# Minibinder design against Prochlorococcus NrdR

The target is the transcriptional repressor NrdR from Prochlorococcus.

Target sequence: MQCPTCQNTDSRVLESRSADSGKSVRRRRECLNCSFRFTTYERVESMPVSVLKKDGSRELFDKQKLFTGISRACEKTNFSSEAIINFVDGIESQIVQDTNKDIKSSQIGELILKNLRKENEVAYIRYASVYRKFNGVKDFISTLESLKGSSKNQLASIS

Starting binder sequence: GPVLFSPEKARAIAEAFKNEAKFYSDLEELKELADGVVSILEDQSKENVRIGLDVLREYVSDHPETEEEVRGAIERLEKRLQ

Backbone model:
């Protein structure tokens, strides 16, 4: 680590502590040349993920863009902002874990729909109705009918 | 008794009709779409039937050329509220 004062690269670590809930290591260092003390943070380097769009163009995966799209679809649902944040973090983790460099935008859409159906069927219906392209009327109706058997967001009969 | 949708789920289903209708220029397909959505909603609670009815009426108000094709679906839901 280069000293901020004299640019010497030799330093000793005086103290190390976990920081950012275990996501980084905070170290107190002392320069061996000038005795200046300074603090460094070490964290795992993230690999950027590229999104291949239908038109052949590429853009970097953007977690904020994903959050914004899901939040719009989930307005006036019981899917809270905090639940949406946790959902998006889960999607990002699956993409990073399963992808070396590239993912198609269609694969992200499928992953979102698969996970929304498990987490919140109202949010699933709203997201799908805006972003999924159905293969005609029968595909659309069949998809909606499949939700009659799910109980996660349904009012149960009282018996 | 049958498991009923929450009002939020019924509204999401009814509004999904409006979003899907944007992809159809064929009025016969629009009629099939409306009839299919009503078939899903017509056995639900009166609250959920009213939600579906209000959304279909709003759609026809915004798209008056579709009134004839959607009328049957609207009448099916109206009968449930009588």
């Amino acid at each position: 680590m280069q000293c901020p004062t004299c640019q010497n690269t030799d330093s000793r670590v005086l103290e190390s502590r976990s920081a950012d809930s275990g996501k980084s290591v905070r170290r107190r260092r002392e320069c061996l040349n000038c005795s200046f003390r300074f603090t460094t943070y070490e964290r795992v380097e993230s690999m950027p993920v590229s999104v291949l769009k239908k038109d052949g163009s590429r853009e970097l995966f953007d977690k904020q863009k994903l959050f914004t799209g899901i939040s719009r679809a989930c307005e006036k649902t019981n899917f809270s902002s905090e639940a949406i944040i946790n959902f998006v973090d889960g999607i990002e983790s699956q993409i990073v874990q399963d992808t070396n460099k590239d993912i198609k935008s269609s694969q992200i859409g499928e992953l979102i729909l698969k996970n929304l159906r498990k987490e919140n069927e109202v949010a699933y219906i709203r997201y799908a109705s805006v972003y999924r392209k159905f293969n005609g009327v029968k595909d659309f109706i069949s998809t909606l009918e499949s939700l009659k058997g799910s109980s996660k967001n349904q009012l149960a009969s009282i018996s | 008794g049958p498991v009923l949708f929450s009002p939020e789920k019924a509204r999401a289903i009814a509004e999904a009709f409006k979003n899907e209708a944007k992809f159809y220029s064929d009025l016969e397909e629009l009629k099939e779409l409306a009839d299919g959505v009503v078939s899903i909603l017509e056995d639900q609670s009166k609250e959920n039937v009213r939600i579906g009815l209000d959304v279909l009426r709003e759609y026809v108000s915004d798209h008056p050329e579709t009134e004839e094709e959607v009328r049957g679906a609207i009448e099916r839901l109206e009968k449930r509220l009588q």

All structures and binding changes described here are computational predictions, unconfirmed by measurement.

## Phe5Val and Asn19Asp

Binder Phe5, in a loop, rests against target Lys148, and Asn19 in helix 1 hydrogen-bonds to target Ser129. With both changes, binding is expected to decrease relative to the parent sequence, which for now remains the starting design.

Val5 still reaches Lys148. Asp19 keeps the hydrogen bond, touches target Val130 and forms a salt bridge with target Arg126, while binder Glu15 and Ala12 lose that arginine. The new charge may simply displace an existing pairing.

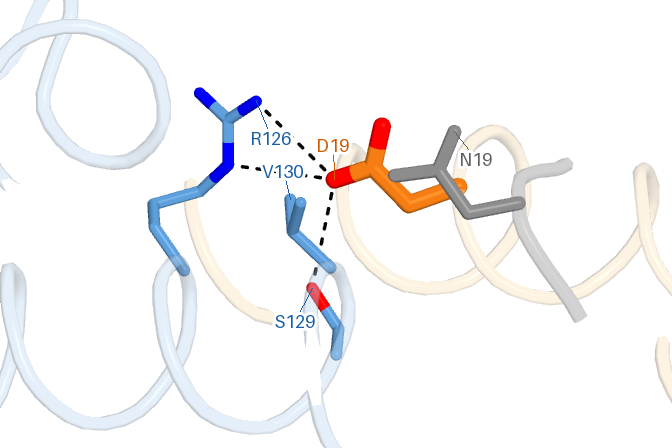
Asn19Asp near target Arg126, Ser129 and Val130, with the old side chain gray, the new one orange and target residues blue. Here and below, any dashes link polar atoms that lie close in one sampled model; the discussion ignores those that don't recur across predictions.

## Arg11Asn and Ala16Glu

In binder helix 1, Arg11 grazes target Arg126 and Ala16 sits against target Phe140. The predicted verdict on this candidate is that it destabilizes binding, and it is dropped.

Asn11 makes no lasting contact. Glu16 reaches target Ile125 and Phe140, pairs with Arg126 and hydrogen-bonds to Ser129, but binder Lys9 and Ala12 come away from Ile125. A long, charged side chain may crowd a spot where the helix lies close to the target.

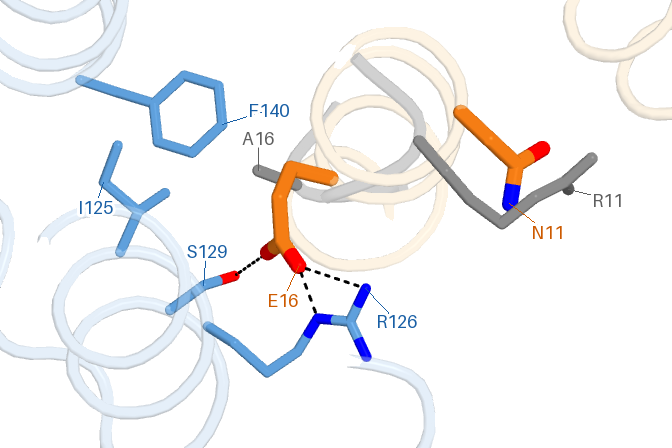
Ala16Glu and Arg11Asn with target Ile125, Arg126, Ser129 and Phe140.

## Glu8Ser and Asn19Val

Binder Glu8, in helix 1, lies against target Val122, and Asn19 hydrogen-bonds to target Ser129. The modelled consequence of replacing both is weakened binding, so the parent sequence stays.

The shorter Ser8 hardly reaches Val122. Val19 touches Ser129 and Val130, but its side chain cannot hydrogen-bond. Binder Glu15 also loses its salt bridge with target Arg126. Either change could be responsible.

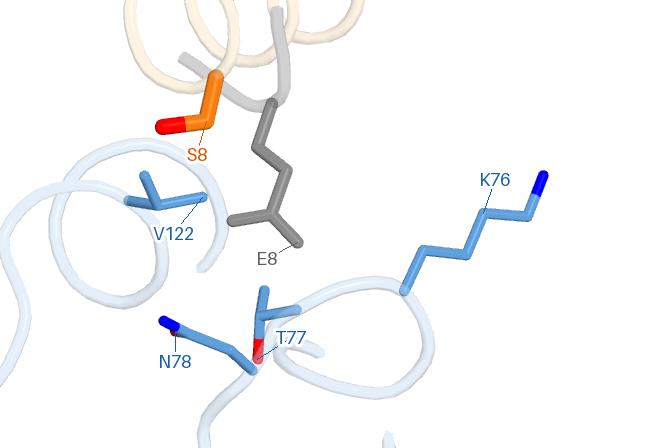
Glu8Ser with target Lys76, Thr77, Asn78 and Val122.

## Pro2Ala and Glu32Lys

Binder Pro2, in the opening loop, has no stable target contact, while Glu32 in helix 2 touches target Val137. Compared with the parent sequence, the computed outcome is about flat, and neither change is kept.

Ala2 stays clear of the target and Lys32 still touches Val137. This contact probably depends on the carbon stem that glutamate and lysine share, more than on charge.

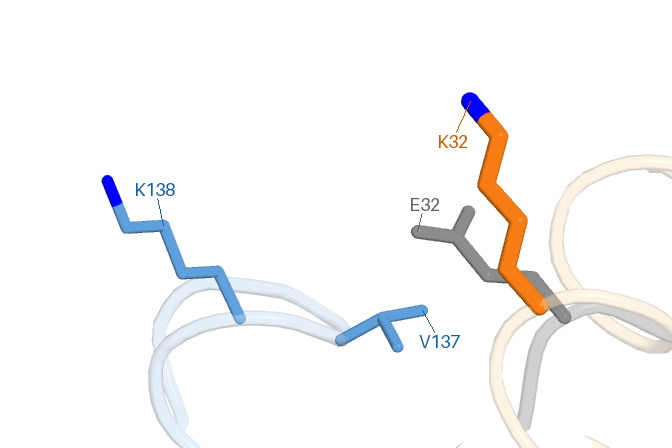
Glu32Lys beside target Val137 and Lys138.

## Ala16Gly

The methyl group of binder Ala16 meets target Phe140. Applied to this binder, Ala16Gly is predicted to be strongly detrimental to binding, and the parent sequence is unchanged.

Gly16 only brushes Ser129 and Phe140, and binder Lys9 loses its hydrogen bond to the backbone of target Leu147. Glycine removes a hydrophobic contact and tends to loosen helices, and either effect may matter in this sequence.

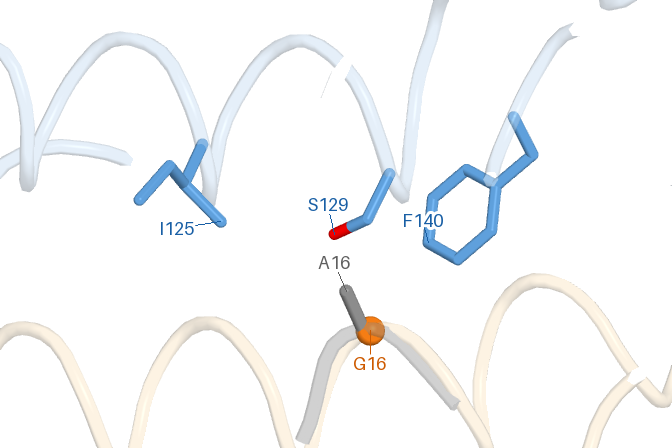
Ala16Gly with target Ile125, Ser129 and Phe140.

## Glu8Asp and Glu20Asp

Binder Glu8 contacts target Val122, and Glu20 in helix 1 lies against target Phe134 and Phe140. Once both are shortened to aspartate, binding is expected to fall below that of the parent sequence, which is retained.

Asp8 scarcely touches Val122. Asp20 gains a salt bridge with target Arg132 and keeps Phe140, but loses Phe134. The new ion pair apparently does not make up for the reduced reach.

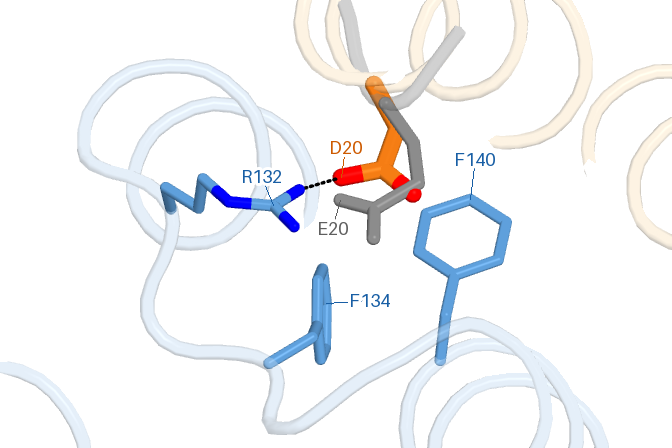
Glu20Asp with target Arg132, Phe134 and Phe140.

## Glu20Gln

Binder Glu20 holds a negative charge beside the rings of target Phe134 and Phe140. The predicted verdict on Glu20Gln is that it stabilizes binding, and this candidate becomes the parent sequence.

Gln20 keeps both aromatic contacts and hydrogen-bonds to the backbone of target Ser129 and Arg132. Binder Asn19 also gains contact with target Val130. Glutamine has the reach of glutamate, but its amide can donate hydrogen bonds to backbone carbonyls and is probably easier to bury than a charge.

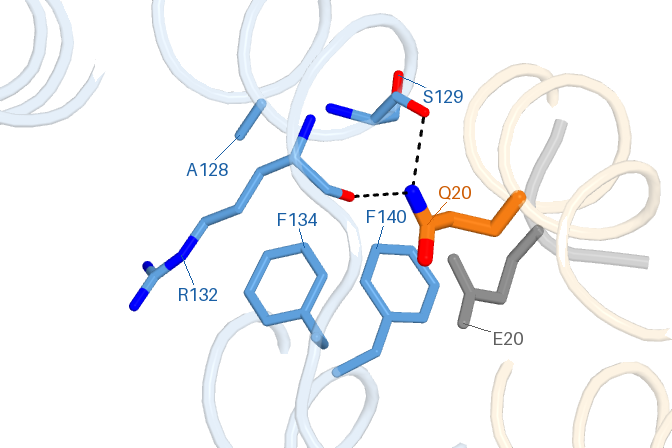
Glu20Gln with target Ala128, Ser129, Arg132, Phe134 and Phe140.

## Ile13Leu and Glu15Val

In binder helix 1, Ile13 packs against target Ile125 and Leu144, and Glu15 forms a salt bridge with target Arg126. The modelled consequence of the two changes is weaker binding, and they are set aside.

Leu13 keeps both hydrophobic partners. Val15 touches Arg126 but cannot pair with its charge, which is the likelier cost, although neither change is tested alone.

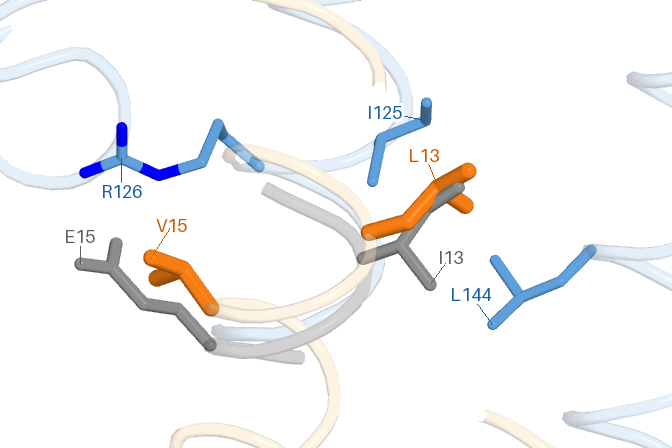
Ile13Leu and Glu15Val with target Ile125, Arg126 and Leu144.

## Glu69Tyr

Binder Glu69, in helix 4, has no consistent contact with the target. The computed outcome of Glu69Tyr is essentially flat, and the parent sequence stays.

Tyr69 makes no contact either, so its ring presumably has nothing on the target to pack against.

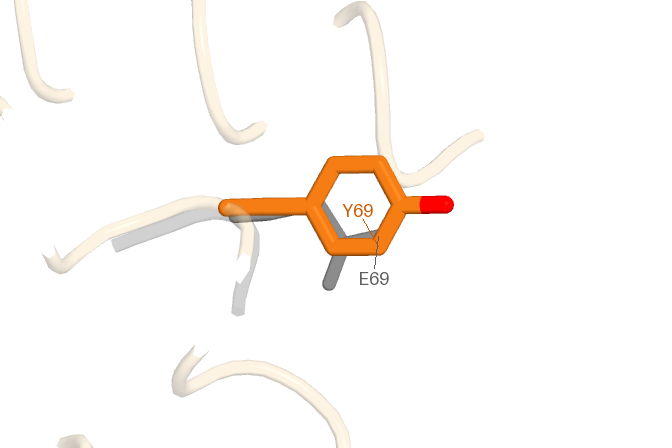
Glu69Tyr, with no target residue close enough to be drawn.

## Thr66Ala

Binder Thr66 also sits in helix 4, away from the target. Thr66Ala is predicted to be roughly neutral for binding and is not carried forward.

Ala66 likewise stays out of the interface, which probably explains the indifference.

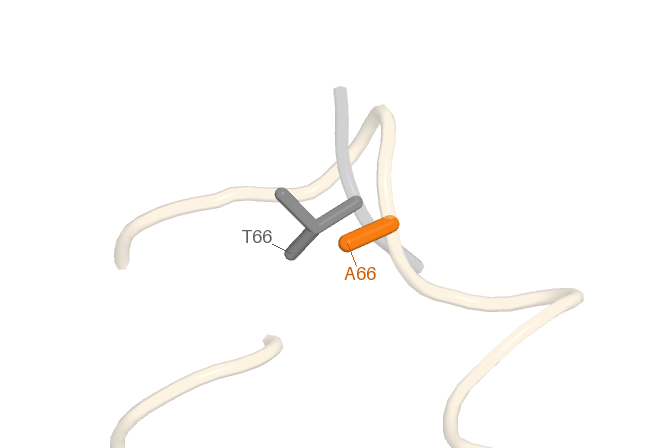
Thr66Ala, with no target residue near enough to show.

## Ile40Ala

Binder Ile40, in helix 2, packs against target Leu144, Glu145 and Lys148 and has a backbone hydrogen bond to Lys148. With Ile40Ala, binding is expected to decrease, so the parent sequence keeps isoleucine.

Ala40 retains only Leu144, and the hydrogen bond disappears. A bulky hydrophobic side chain seems necessary to span this stretch of target helix.

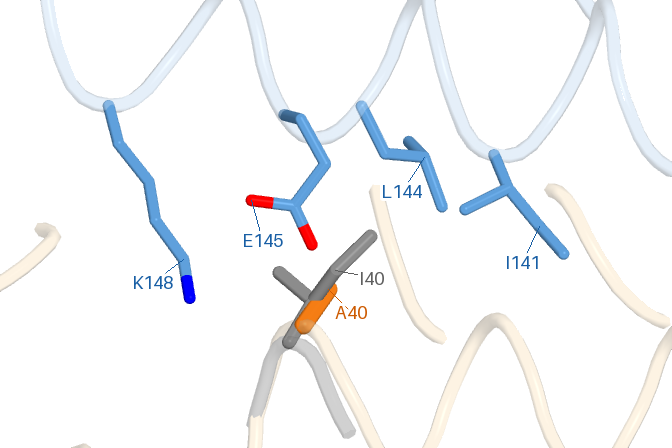
Ile40Ala with target Ile141, Leu144, Glu145 and Lys148.

## Phe23Val and Tyr24Glu

Binder Phe23, at the end of helix 1, lies against target Arg132 and Lys133. Tyr24, in the following loop, covers target Gly136 and Val137. The predicted verdict is that the pair of changes destabilizes binding, and it is not adopted.

Val23 has no stable contact and Glu24 keeps only Val137. Further back along the helix, binder Ala12 and Glu15 lose target Arg126. The two rings may help seat helix 1 by covering the target's loop.

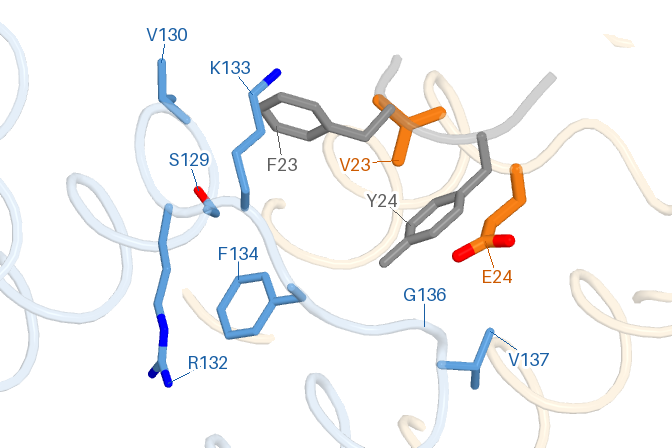
Tyr24Glu and Phe23Val with target Ser129, Val130, Arg132, Lys133, Phe134, Gly136 and Val137.

## Val3Pro

Binder Val3, in the opening loop, makes glancing contact with target Lys148. The modelled consequence of Val3Pro is largely preserved binding, and the parent sequence stands.

Pro3 just skims Lys148 and Ser151, so this position seems too peripheral to matter much.

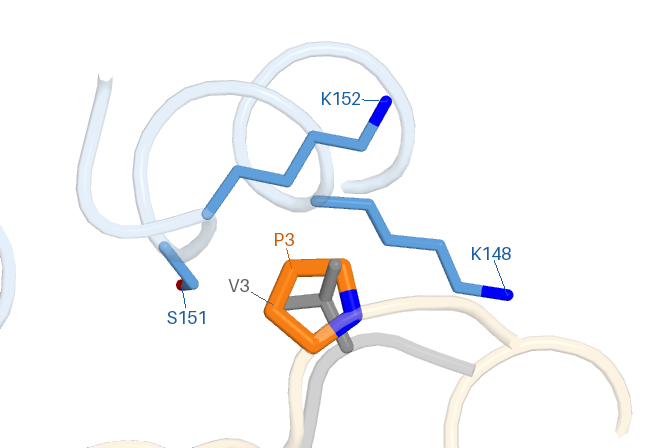
Val3Pro near target Lys148, Ser151 and Lys152.

## Asn19Thr and Tyr24Glu

Binder Asn19 hydrogen-bonds to target Ser129 and touches Val130, while Tyr24 covers target Gly136 and Val137. Against the parent sequence, the computed outcome is negative for binding, and the candidate is dropped.

Thr19 touches Ser129 without the hydrogen bond, and Glu24 hardly reaches Val137. Binder Gln20 loses its bond to the Ser129 backbone, and Glu15 its salt bridge with target Arg126. The polar contacts along helix 1 appear to depend on one another.

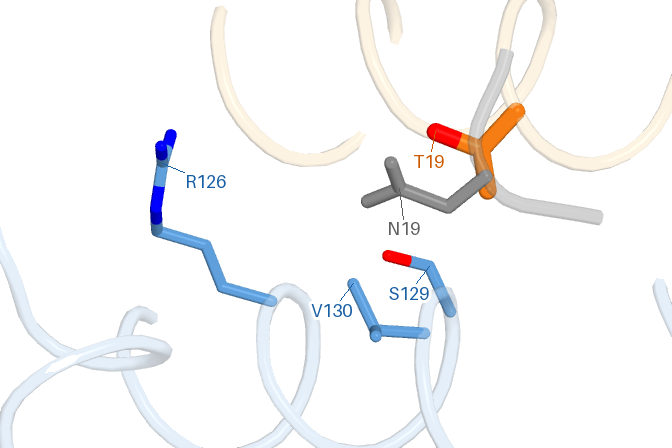
Asn19Thr with target Arg126, Ser129 and Val130.

## Ala16Gly and Phe17Leu

Binder Ala16 meets target Phe140, and its helix 1 neighbor Phe17 has no regular target contact. Applied together, the changes are predicted to be beneficial for binding, and both enter the parent sequence.

Gly16 only brushes Ser129 and Phe140, and Leu17 stays off the target. Binder Ile40 gains target Ile141, while Lys9 again loses the backbone of target Leu147. These contacts do not readily explain the gain, given the large predicted loss with Ala16Gly alone. Leu17 may let the binder's helices settle differently, but it is never tested alone, and the earlier glycine candidate also lacked Gln20.

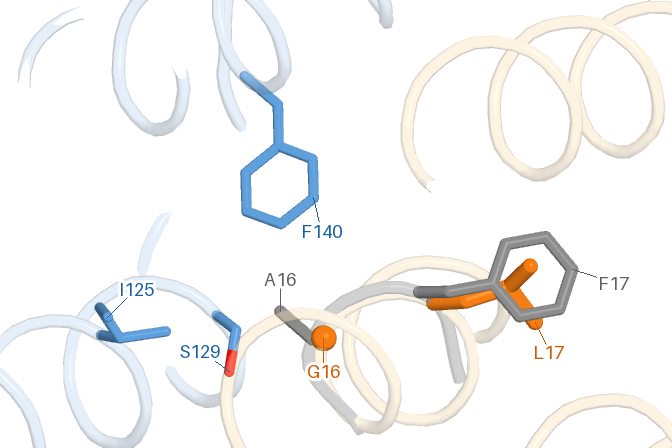
Ala16Gly and Phe17Leu with target Ile125, Ser129 and Phe140.

## Ser45Asn and Thr66Ala

Neither binder Ser45, in a loop, nor Thr66, in helix 4, holds a contact with the target. With both changed, binding is expected to stay about level with the parent sequence, which is kept.

Asn45 and Ala66 also remain outside the interface, consistent with the result for Thr66Ala alone.

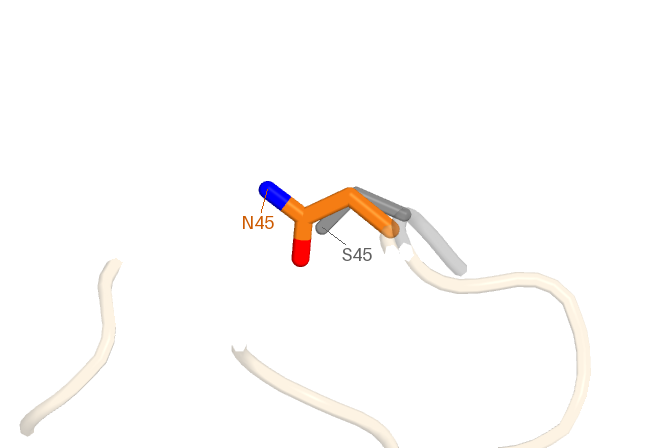
Ser45Asn, with no target residue close enough to appear.

## Glu8Gln and Gln20Leu

Binder Glu8 touches target Val122. Gln20 bonds to the backbone of target Ser129 and Arg132 and packs against Phe134 and Phe140. The predicted verdict is that this candidate strongly destabilizes binding, and it is discarded.

Gln8 makes only faint contact with Val122. Leu20 touches Ser129 and Phe140 but gives up Phe134 and both hydrogen bonds. Hydrophobic bulk alone probably cannot satisfy this site, though Gln8 may share in the loss.

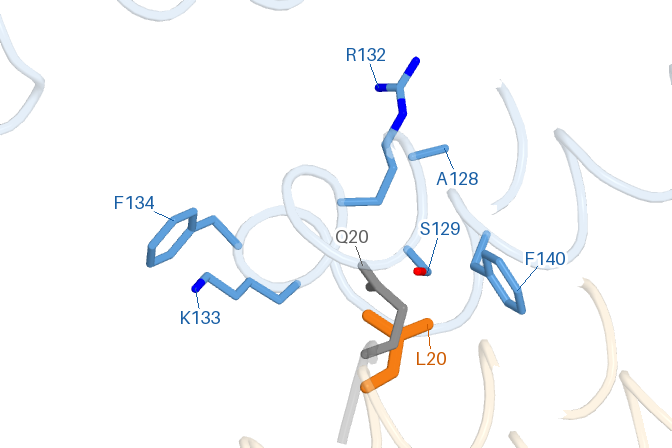
Gln20Leu with target Ala128, Ser129, Arg132, Lys133, Phe134 and Phe140.

## Pro7Asn

Binder Pro7, near the start of helix 1, has no persistent target contact. The modelled consequence of Pro7Asn is that binding is roughly preserved, and the change is not kept.

Asn7 also stays free of the target. Binder Lys9 adds packing against target Glu121 and Tyr24 against Gly136, apparently to little effect.

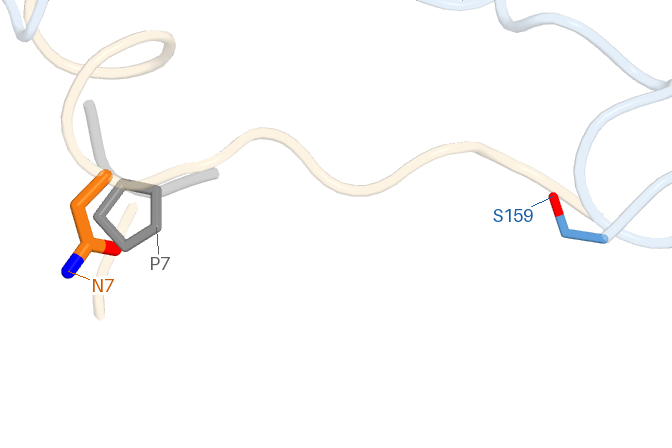
Pro7Asn with target Ser159.

## The resulting design

The best design carries Ala16Gly, Phe17Leu and Glu20Gln. Its modelled interface is confident, and it is predicted to bind far better than the starting sequence.

Final binder sequence: GPVLFSPEKARAIAEGLKNQAKFYSDLEELKELADGVVSILEDQSKENVRIGLDVLREYVSDHPETEEEVRGAIERLEKRLQ

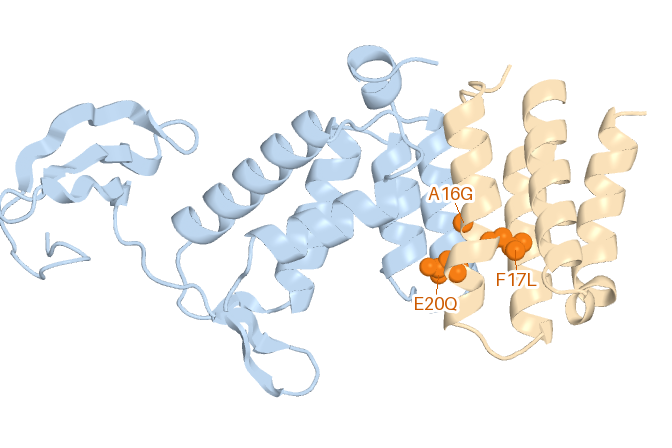
The whole final complex, with the target pale blue, the binder pale orange and side chains that differ from the start as orange spheres.

## What the predictions favor against NrdR

The clearest preference is for glutamine at binder position 20, where a long, neutral amide can reach target Phe134 and Phe140 while bonding to the backbone of Ser129 and Arg132. Glutamate is less favorable, and candidates containing aspartate or leucine lose ground. Position 40 favors a bulky hydrophobic residue such as isoleucine against target Ile141, Leu144, Glu145 and Lys148.

Evidence from paired changes is less direct. It supports keeping binder Glu15 for target Arg126, Asn19 for Ser129, Glu8 for Val122, and the aromatic Phe23 and Tyr24 over the target loop and Val137. Position 16 appears to need a small residue, with glycine favored only alongside Leu17 and Gln20.

The final model also keeps binder Ala12 and Ile13 on target Ile125, Leu33 on Val137 and Phe140, and Phe5 on Lys148, along with salt bridges from Lys9 to target Glu121 and from Asp43 to Lys148. None of these is tested in isolation.

The predictions argue against trimming side chains that span the interface, and against adding acids at binder positions 16, 19 or 20 just to gain a salt bridge, since every candidate with such a new bridge loses other contacts and fares worse. The changes tried at binder positions 2, 3, 7, 32, 45, 66 and 69 make little predicted difference.